Scientist: The target is the protein component of ribonuclease P from Bacillota: MLDKKRRINRGKEYGYLYKNGRRITGKYIIVFIKENNLMNNRFGIVTSKKIGNAVIRNRAKRQIREVIRKNLQLIRPGYNMVIIARFNIKEVIFDLIEKDYLRIMKKASLY

The starting binder is a nanobody: EVQLVESGGGLVQAGGSLRLSCVASGITISNDGMAWYRQPPGNERDWVATIHGGSTGYRDSVKGRFTVSRDNAKNTLYLQMNSLEPEDTATYYCWDRKYNIWGQGTLVTVSS

A model of the two together, with the target as the first chain:
């Protein structure tokens, strides 16, 4: 589970990121990214009912959290990121989600 | 036992260069992710550079001065540090993603 200081907690922060952040679309996730002027990265994870029932949504959320945690030390600090699960994420294994995430991070110059 | 051991730190004058090494033992380093961090005196560890596959990335303050590379045959990660500044003074650590391990660190001191 991500540390509390690394979570985006407020709905206004999500809306701000959707309006003002850079959007990068991957195969299984979409990421909105904006500099936060803090020492740490902060993350929000969104799963909509489009991807499935509560069991499917919770599994997708767990997989995305673990991708973030495993790779936290690879990426530069100082960004807020909202990661949105796409409808096809339910069909793929952890490794494919991770590759998609890292490709997006590289495209965003976060490593 | 699996470990990372940094070396190559020392005292250097501003404008000088150092090459840090991070030798892995008990594991074979791979094309997976590795990173360099530094901890200035009295501060937290700060990200310096990442290498993952063929890609590299750098914190802005070291870009163009530092180069991360690795030699899989020597099981070693390197950080070439050029045009060193006093603000680069820190203990430098390497980190490996696959095993989620840190080295013990090597102290770099840059005098003006």
């Amino acid at each position: 589970m991500l540390d509390k200081k690394r979570r985006i907690n407020r709905g206004k922060e999500y809306g701000y990121l959707y309006k003002n952040g850079r959007r990068i679309t991957g195969k299984y996730i979409i990421v909105f990214i904006k500099e936060n002027n803090l020492m740490n990265n902060r993350f929000g994870i969104v799963t909509s009912k489009k991807i499935g029932n509560a069991v499917i949504r919770n599994r997708a959320k767990r997989q995305i959290r673990e991708v973030i945690r495993k790779n936290l030390q690879l990426i530069r600090p100082g960004y807020n990121m909202v990661i949105i699960a796409r409808f096809n994420i339910k069909e793929v294994i952890f490794d494919l989600i991770e590759k998609d995430y890292l490709r997006i991070m590289k495209k965003a110059s976060l490593y | 036992e699996v470990q990372l051991v940094e070396s190559g730190g020392g005292l250097v004058q501003a404008g000088g260069s150092l090459r840090l090494s991070c030798v892995a033992s008990g594991i074979t380093i791979s094309n997976d992710g590795m990173a360099w961090y530094r901890q200035p005196p009295g501060n937290e560890r700060d990200w310096v550079a990442t290498i993952h596959g063929g890609s590299t990335g750098y914190r802005d303050s070291v870009k163009g001065r530092f180069t991360v590379s690795r030699d899989n045959a020597k099981n070693t990660l390197y950080l070439q540090m050029n045009s060193l500044e006093p603000e680069d003074t820190a203990t430098y650590y390497c980190w490996d993603r696959k095993y989620n391990i840190w080295g013990q660190g090597t102290l770099v001191t840059v005098s003006s």

How does it sit, numbering each chain sequentially rather than by an antibody scheme?

Colleague: All structures and outcomes here are computed predictions, not measurements. The binder surrounds the end of a target helix. Its Y37, W95 and W102 lie against target Q73, while its T50, W95 and R97 meet target L74. Binder W47, Y58 and D60 hold target R76 in the following loop. CDR2 reaches target K106 and Y111, and CDR3 reaches target N71 and E98. This design is our first template, the best so far, on which mutations are made.

Scientist: Take T50->N + Y58->F + R59->N + R97->L. Binder T50 hydrogen-bonds to target L74's backbone, Y58's backbone bonds to target R76, which R59 grazes, and R97 forms a salt bridge with target E98. In which direction is binding pushed?

Colleague: Sharply downward, the prediction says, with no reliable pose. Leucine cannot keep the salt bridge, which may contribute, but the mutations cannot be judged separately.

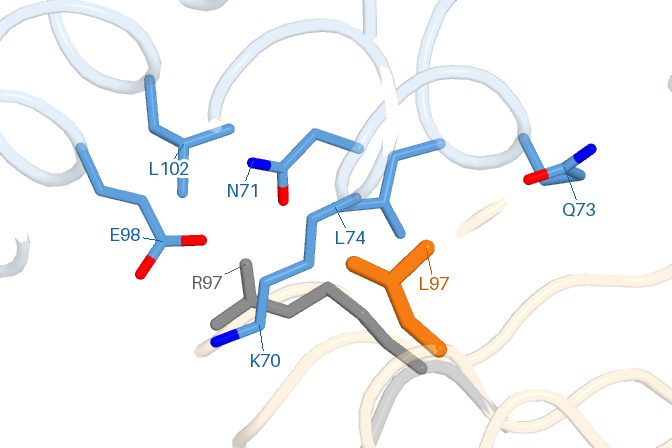
R97->L overlaid on the template's pose, with the old side chain gray, the new one orange and target residues, including N71 and E98, blue. Dashes in these pictures mark polar contacts in a single prediction; the text goes by what most predictions agree on, which may be fewer bonds.

Scientist: In G33->L + T50->D + S55->A + R97->L, binder G33 skims target L74, T50 and R97 press against it, and S55 meets target K106. What happens to binding?

Colleague: It likely drops steeply, and the binder's placement is uncertain. Aspartate may be costly to bury against a leucine, and the salt bridge is again impossible.

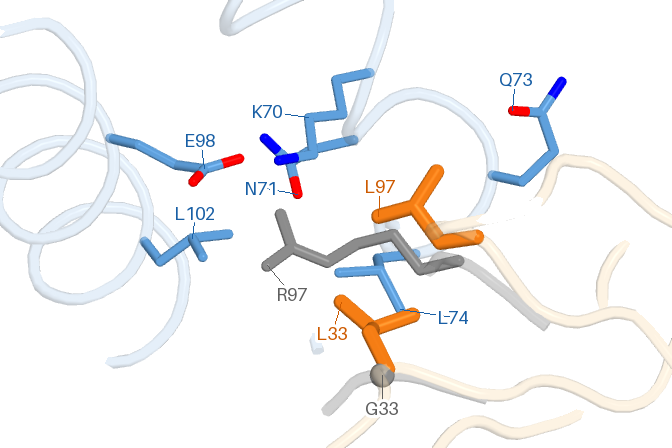
R97->L and G33->L on the template's pose, near target L74 and E98.

Scientist: S55->K + R97->H changes the binder's contacts with target K106 and E98, respectively. Is this a worse binder than the template?

Colleague: Yes, it is predicted to be far worse, with no trustworthy pose. Lysine might repel target K106, while histidine is shorter than arginine and mostly uncharged.

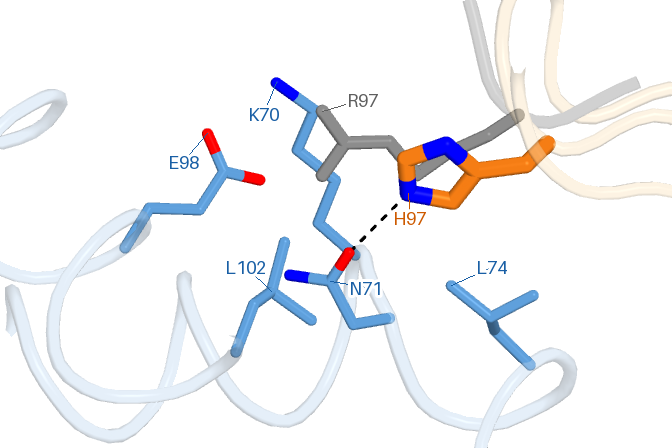
R97->H with target K70, N71 and E98.

Scientist: G33->R + S55->G alters the binder's light touch on target L74 and its packing against target K106. Which binds more tightly, mutant or template?

Colleague: The template, by a wide predicted margin. The mutant finds no convincing position; perhaps arginine needs room that glycine did not.

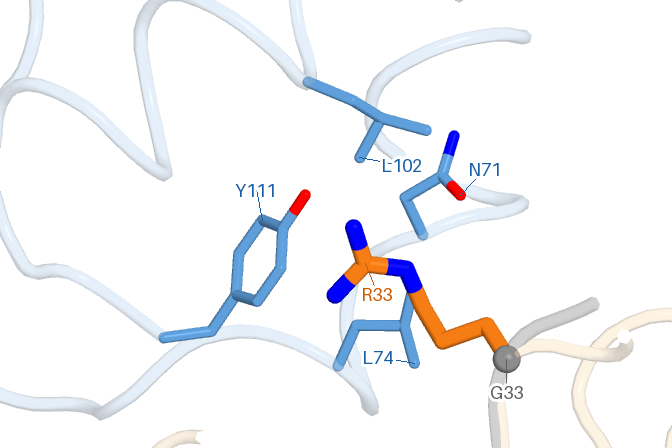
G33->R on the template's pose, near target L74 and L102.

Scientist: Binder S55 rests on target K106, and G57 brushes target Y111. If S55->F + G57->M were built, would it beat the template?

Colleague: Probably not; it is expected to fall far short. Two bulky replacements could crowd CDR2, though there is no dependable structure to confirm that.

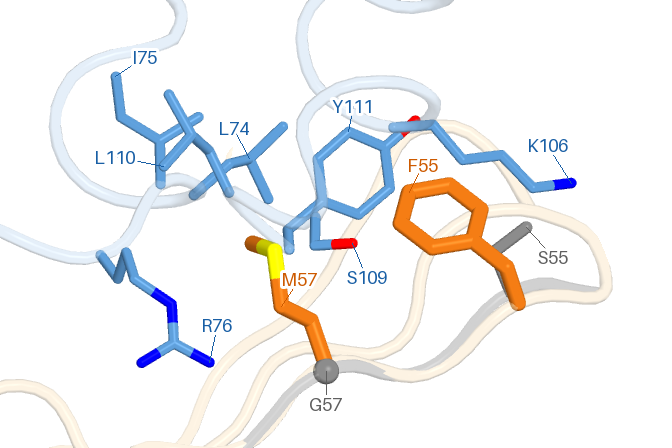
S55->F and G57->M on the template's pose, near target K106 and Y111.

Scientist: Binder M34 grazes target L74, and W95 lies against target Q73 and L74. How would you characterise M34->W + W95->Q?

Colleague: Strongly unfavourable: predicted binding suffers and the pose is unresolved. Glutamine probably cannot replace the broad surface of the ring at 95, though the added bulk at 34 could also matter.

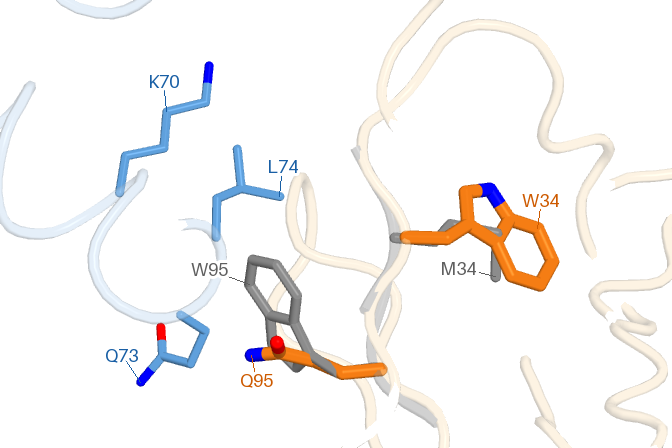
W95->Q and M34->W on the template's pose, near target Q73 and L74.

Scientist: Next is G33->F + R59->A + R97->K + Y99->N. Binder G33 and R59 skim target L74 and R76 respectively, R97 bonds to target N71 and E98, and Y99 has no steady partner. Which way does binding move?

Colleague: Far downward in the prediction, leaving no clear pose. Lysine keeps the positive charge, so I suspect the large ring at 33, although nothing isolates it.

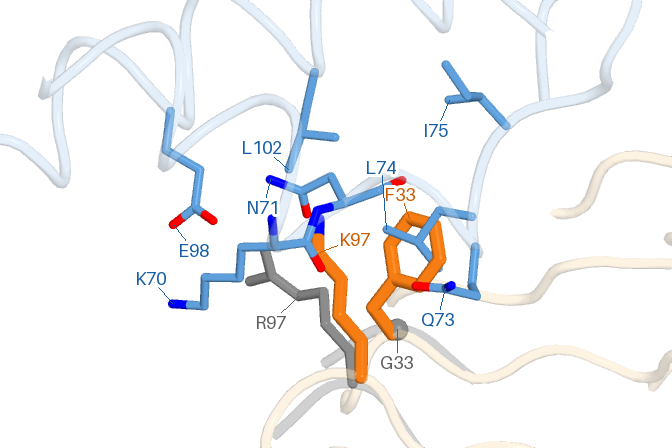
R97->K and G33->F on the template's pose, near target N71, L74 and E98.

Scientist: In D32->H + G33->F + H52->R + G54->S, binder H52 leans on target Y111, G33 is beside target L74, and the others make no lasting contact. What becomes of binding?

Colleague: It likely falls a long way. With no reliable complex, I can only infer that bulk at 33 or charge at 52 suits this hydrophobic patch poorly.

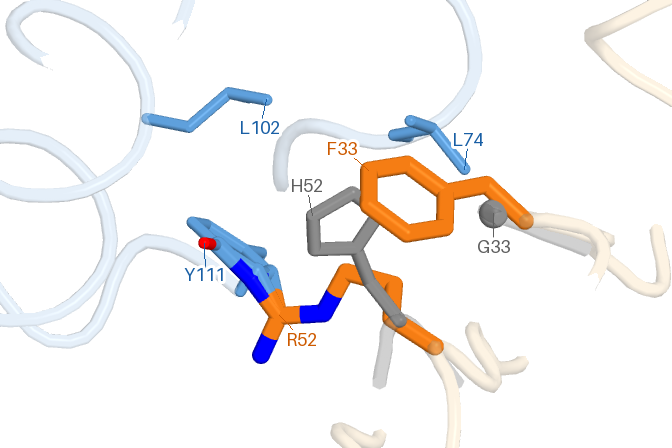
H52->R and G33->F with target L74, L102 and Y111.

Scientist: Consider A35->P + H52->N + S55->L + T56->I. Binder A35 grazes target Q73, H52 and, faintly, T56 touch target Y111, and S55 meets target K106. Does this mutant bind worse?

Colleague: Yes, much worse by prediction, and it cannot be placed with confidence. Proline could disturb the binder's strand, and asparagine offers less packing surface than histidine.

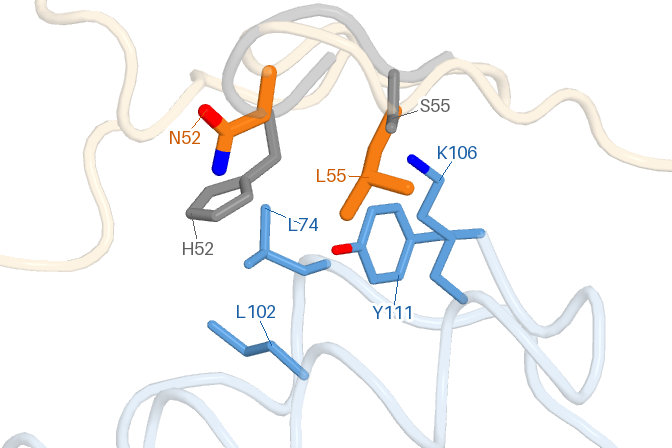
H52->N and S55->L on the template's pose, near target K106 and Y111.

Scientist: Now T50->S + G57->D + W95->Y + R97->Y. Binder T50, W95 and R97 surround target L74, and G57 brushes target Y111. Does mutant or template hold more tightly?

Colleague: The template is predicted to, by far. The mutant has no settled pose, possibly because it trims the packing around target L74 and removes the charge facing target E98.

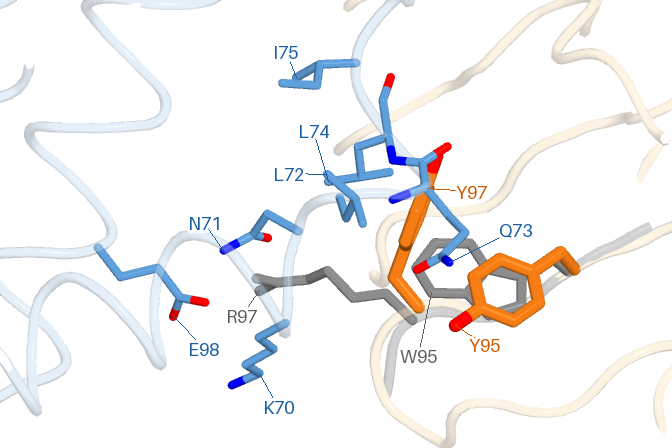
R97->Y and W95->Y on the template's pose, near target Q73, L74 and E98.

Scientist: Binder M34 only grazes target L74, while T50 bonds to its backbone and packs against target L74 and Y111. Would M34->Y + T50->A, if built, beat the template?

Colleague: Most likely, yes; predicted binding improves. Binder A50 keeps only the packing on target L74, and Y34 still just skims it. However, binder W47 now bonds to that backbone and touches target I75, while binder H52 gains contact with target L74 and R97 loses it. A smaller residue at 50 may let its neighbours settle closer, or tyrosine may support CDR1. Both mutations enter the template.

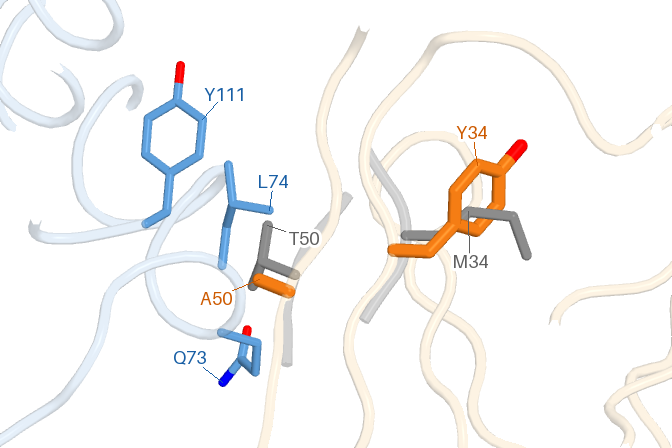
T50->A and M34->Y with target Q73, L74 and Y111.

Scientist: Here binder G33 still skims target L74, and R97 bonds to target N71 and E98. What is the effect of G33->L + R97->Q?

Colleague: Very unfavourable for computed binding, with no credible pose. Glutamine can hydrogen-bond but cannot form a salt bridge, and leucine may crowd position 33.

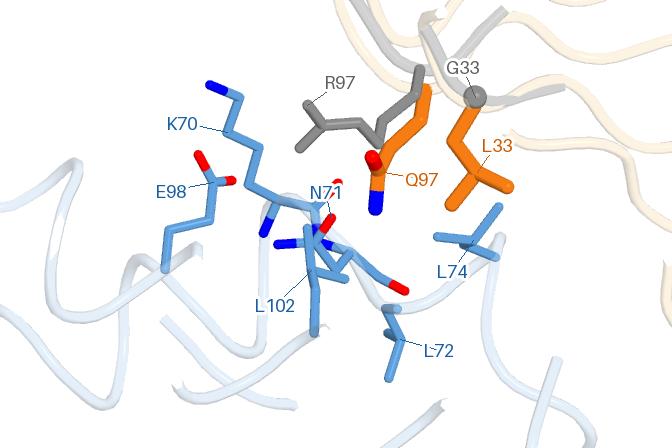
R97->Q and G33->L on the template's pose, near target N71, L74 and E98.

Scientist: Binder I51 hardly reaches target L74, while S55 now hydrogen-bonds to target K106 and touches target Y111. Where does I51->Y + S55->R push binding?

Colleague: Downward, as modelled. Binder R55 bonds to target Y111's backbone but brings a positive charge close to target K106. Binder W47 loses its new contacts. These costs apparently outweigh a new salt bridge from binder E44 to target K5 and a hydrogen bond from binder H52 to target Y111.

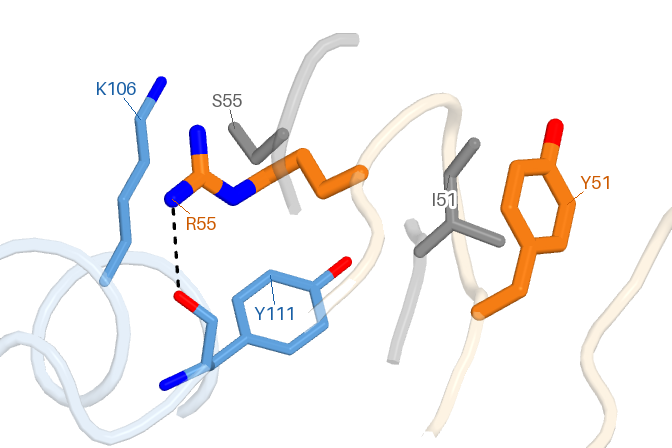
S55->R and I51->Y with target K106 and Y111.

Scientist: Take A50->T + H52->L + S55->D + R97->K. Binder A50 and H52 rest on target L74, S55 bonds to target K106, and R97 pairs with target E98 close to the positive target K70. What happens to binding?

Colleague: It likely goes up, and this mutant becomes the template. Binder T50 regains its original contacts, as W47 gives up those with target L74 and I75. Binder L52 nestles among target L74, L102 and Y111, and D55 forms a salt bridge with target K106. Binder K97 holds target N71 and E98 without the close approach to target K70. Better hydrophobic fit and charge matching plausibly share the credit.

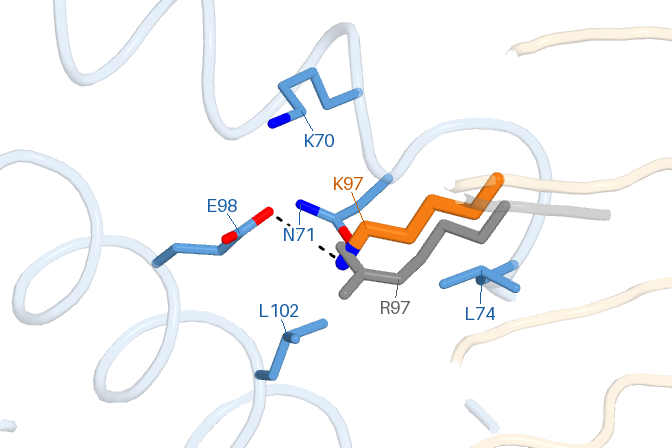
R97->K with target K70, N71 and E98.

Scientist: G33->S + A35->N + L52->G + G57->S replaces that leucine and three small binder residues that graze target L74, Q73 and Y111. Is the mutant worse?

Colleague: Yes, predicted binding is far weaker and the pose is uncertain. Glycine would leave the hydrophobic patch uncovered, while the other mutations add polar bulk nearby.

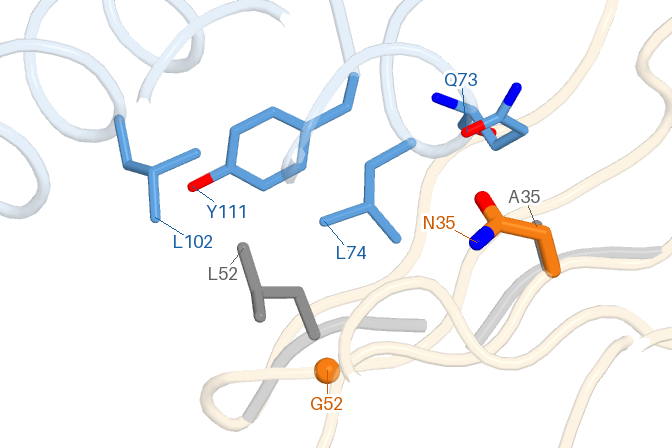
L52->G and A35->N on the template's pose, near target Q73, L74 and Y111.

Scientist: In L52->N + D55->S + R59->A + K97->R, binder L52 covers that patch, D55 and K97 pair with target K106 and E98, and R59 brushes target R76. Which is tighter, mutant or template?

Colleague: The template, according to the prediction. Binder N52 hydrogen-bonds to target Y111 but loses the hydrophobic packing, and S55 touches target K106 without a salt bridge. Binder R97 keeps lysine's bonds and adds packing, but nears the like charge of target K70; A59 still only brushes target R76. The losses at 52 and 55 seem the likeliest causes.

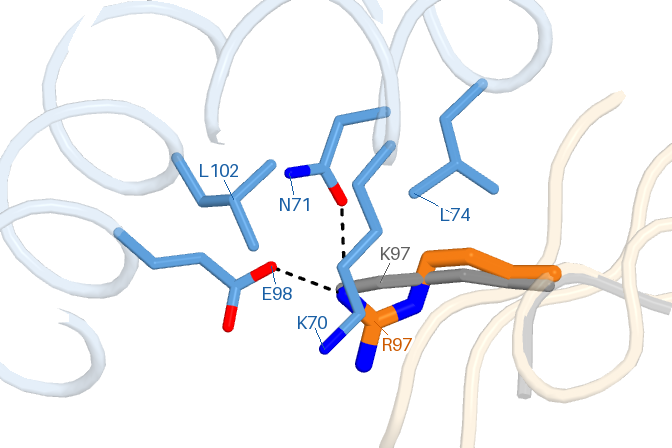
K97->R with target K70, L74 and E98.

Scientist: Binder Y34 skims target L74, and K97 bonds to target N71 and E98. If built, would Y34->F + K97->R beat the template?

Colleague: Probably not; they are predicted to be about even, so the template stays. Binder F34 remains peripheral, and R97 keeps both bonds while touching target K70. Either positive residue seems to serve here, and the tyrosine hydroxyl looks dispensable.

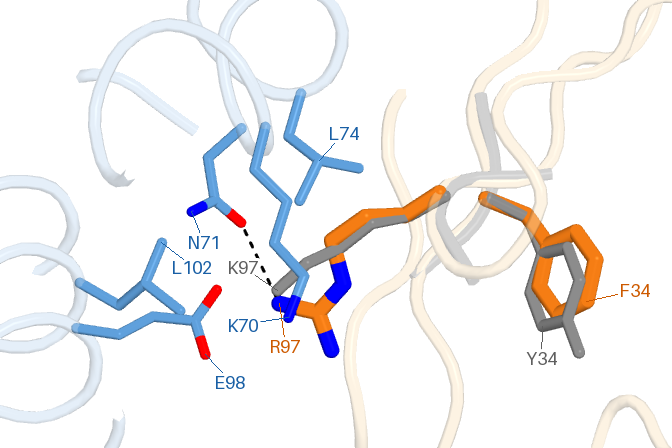
K97->R and Y34->F with target N71, L74 and E98.

Scientist: Binder L52 covers the hydrophobic patch, D55 pairs with target K106, Y58's backbone bonds to target R76, and W95 meets target Q73 and L74. How would you describe L52->I + D55->E + Y58->H + W95->R?

Colleague: Highly unfavourable for predicted binding, with no dependable pose. Swapping tryptophan for a charged chain is the most drastic change, though even the conservative mutations alter shape and reach.

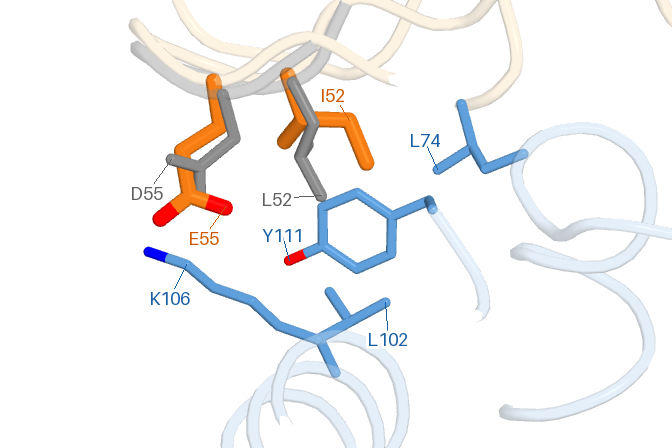
L52->I and D55->E on the template's pose, near target L102, K106 and Y111.

Scientist: Which design is best overall?

Colleague: The one carrying M34->Y + H52->L + S55->D + R97->K, with threonine restored at 50. It has a confidently modelled interface and is predicted to bind far better than the start: EVQLVESGGGLVQAGGSLRLSCVASGITISNDGYAWYRQPPGNERDWVATILGGDTGYRDSVKGRFTVSRDNAKNTLYLQMNSLEPEDTATYYCWDKKYNIWGQGTLVTVSS

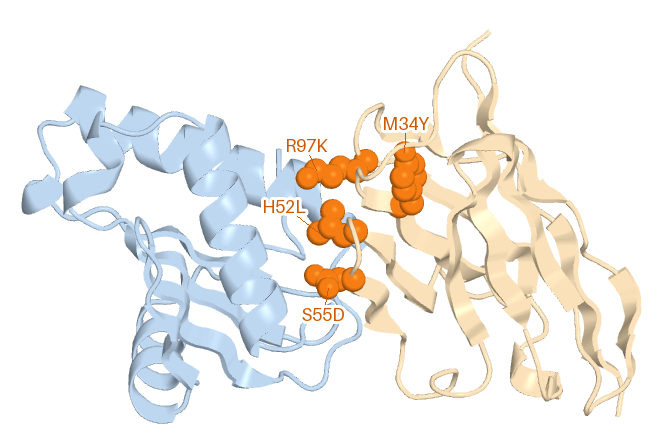
The final complex, target pale blue and binder pale orange, with side chains that differ from the start as orange spheres.

Scientist: So what does this target want from a binder?

Colleague: The predictions favour keeping the binder's aromatic Y37, W95 and W102 around target Q73, and its W47, D60 and Y58 backbone against target R76, although the framework positions were never varied. Binder position 50 suits a small residue, threonine or alanine, against target L74. Leucine at 52 covers target L74, L102 and Y111. Opposite charges flank that patch: aspartate at 55 for target K106, and lysine or arginine at 97 for target E98.

They disfavour mutants that enlarge binder G33, replace W95, remove the positive charge at 97, or put a positive or bulky hydrophobic residue at 55. Since the mutations always came in groups, each of these preferences is an inference.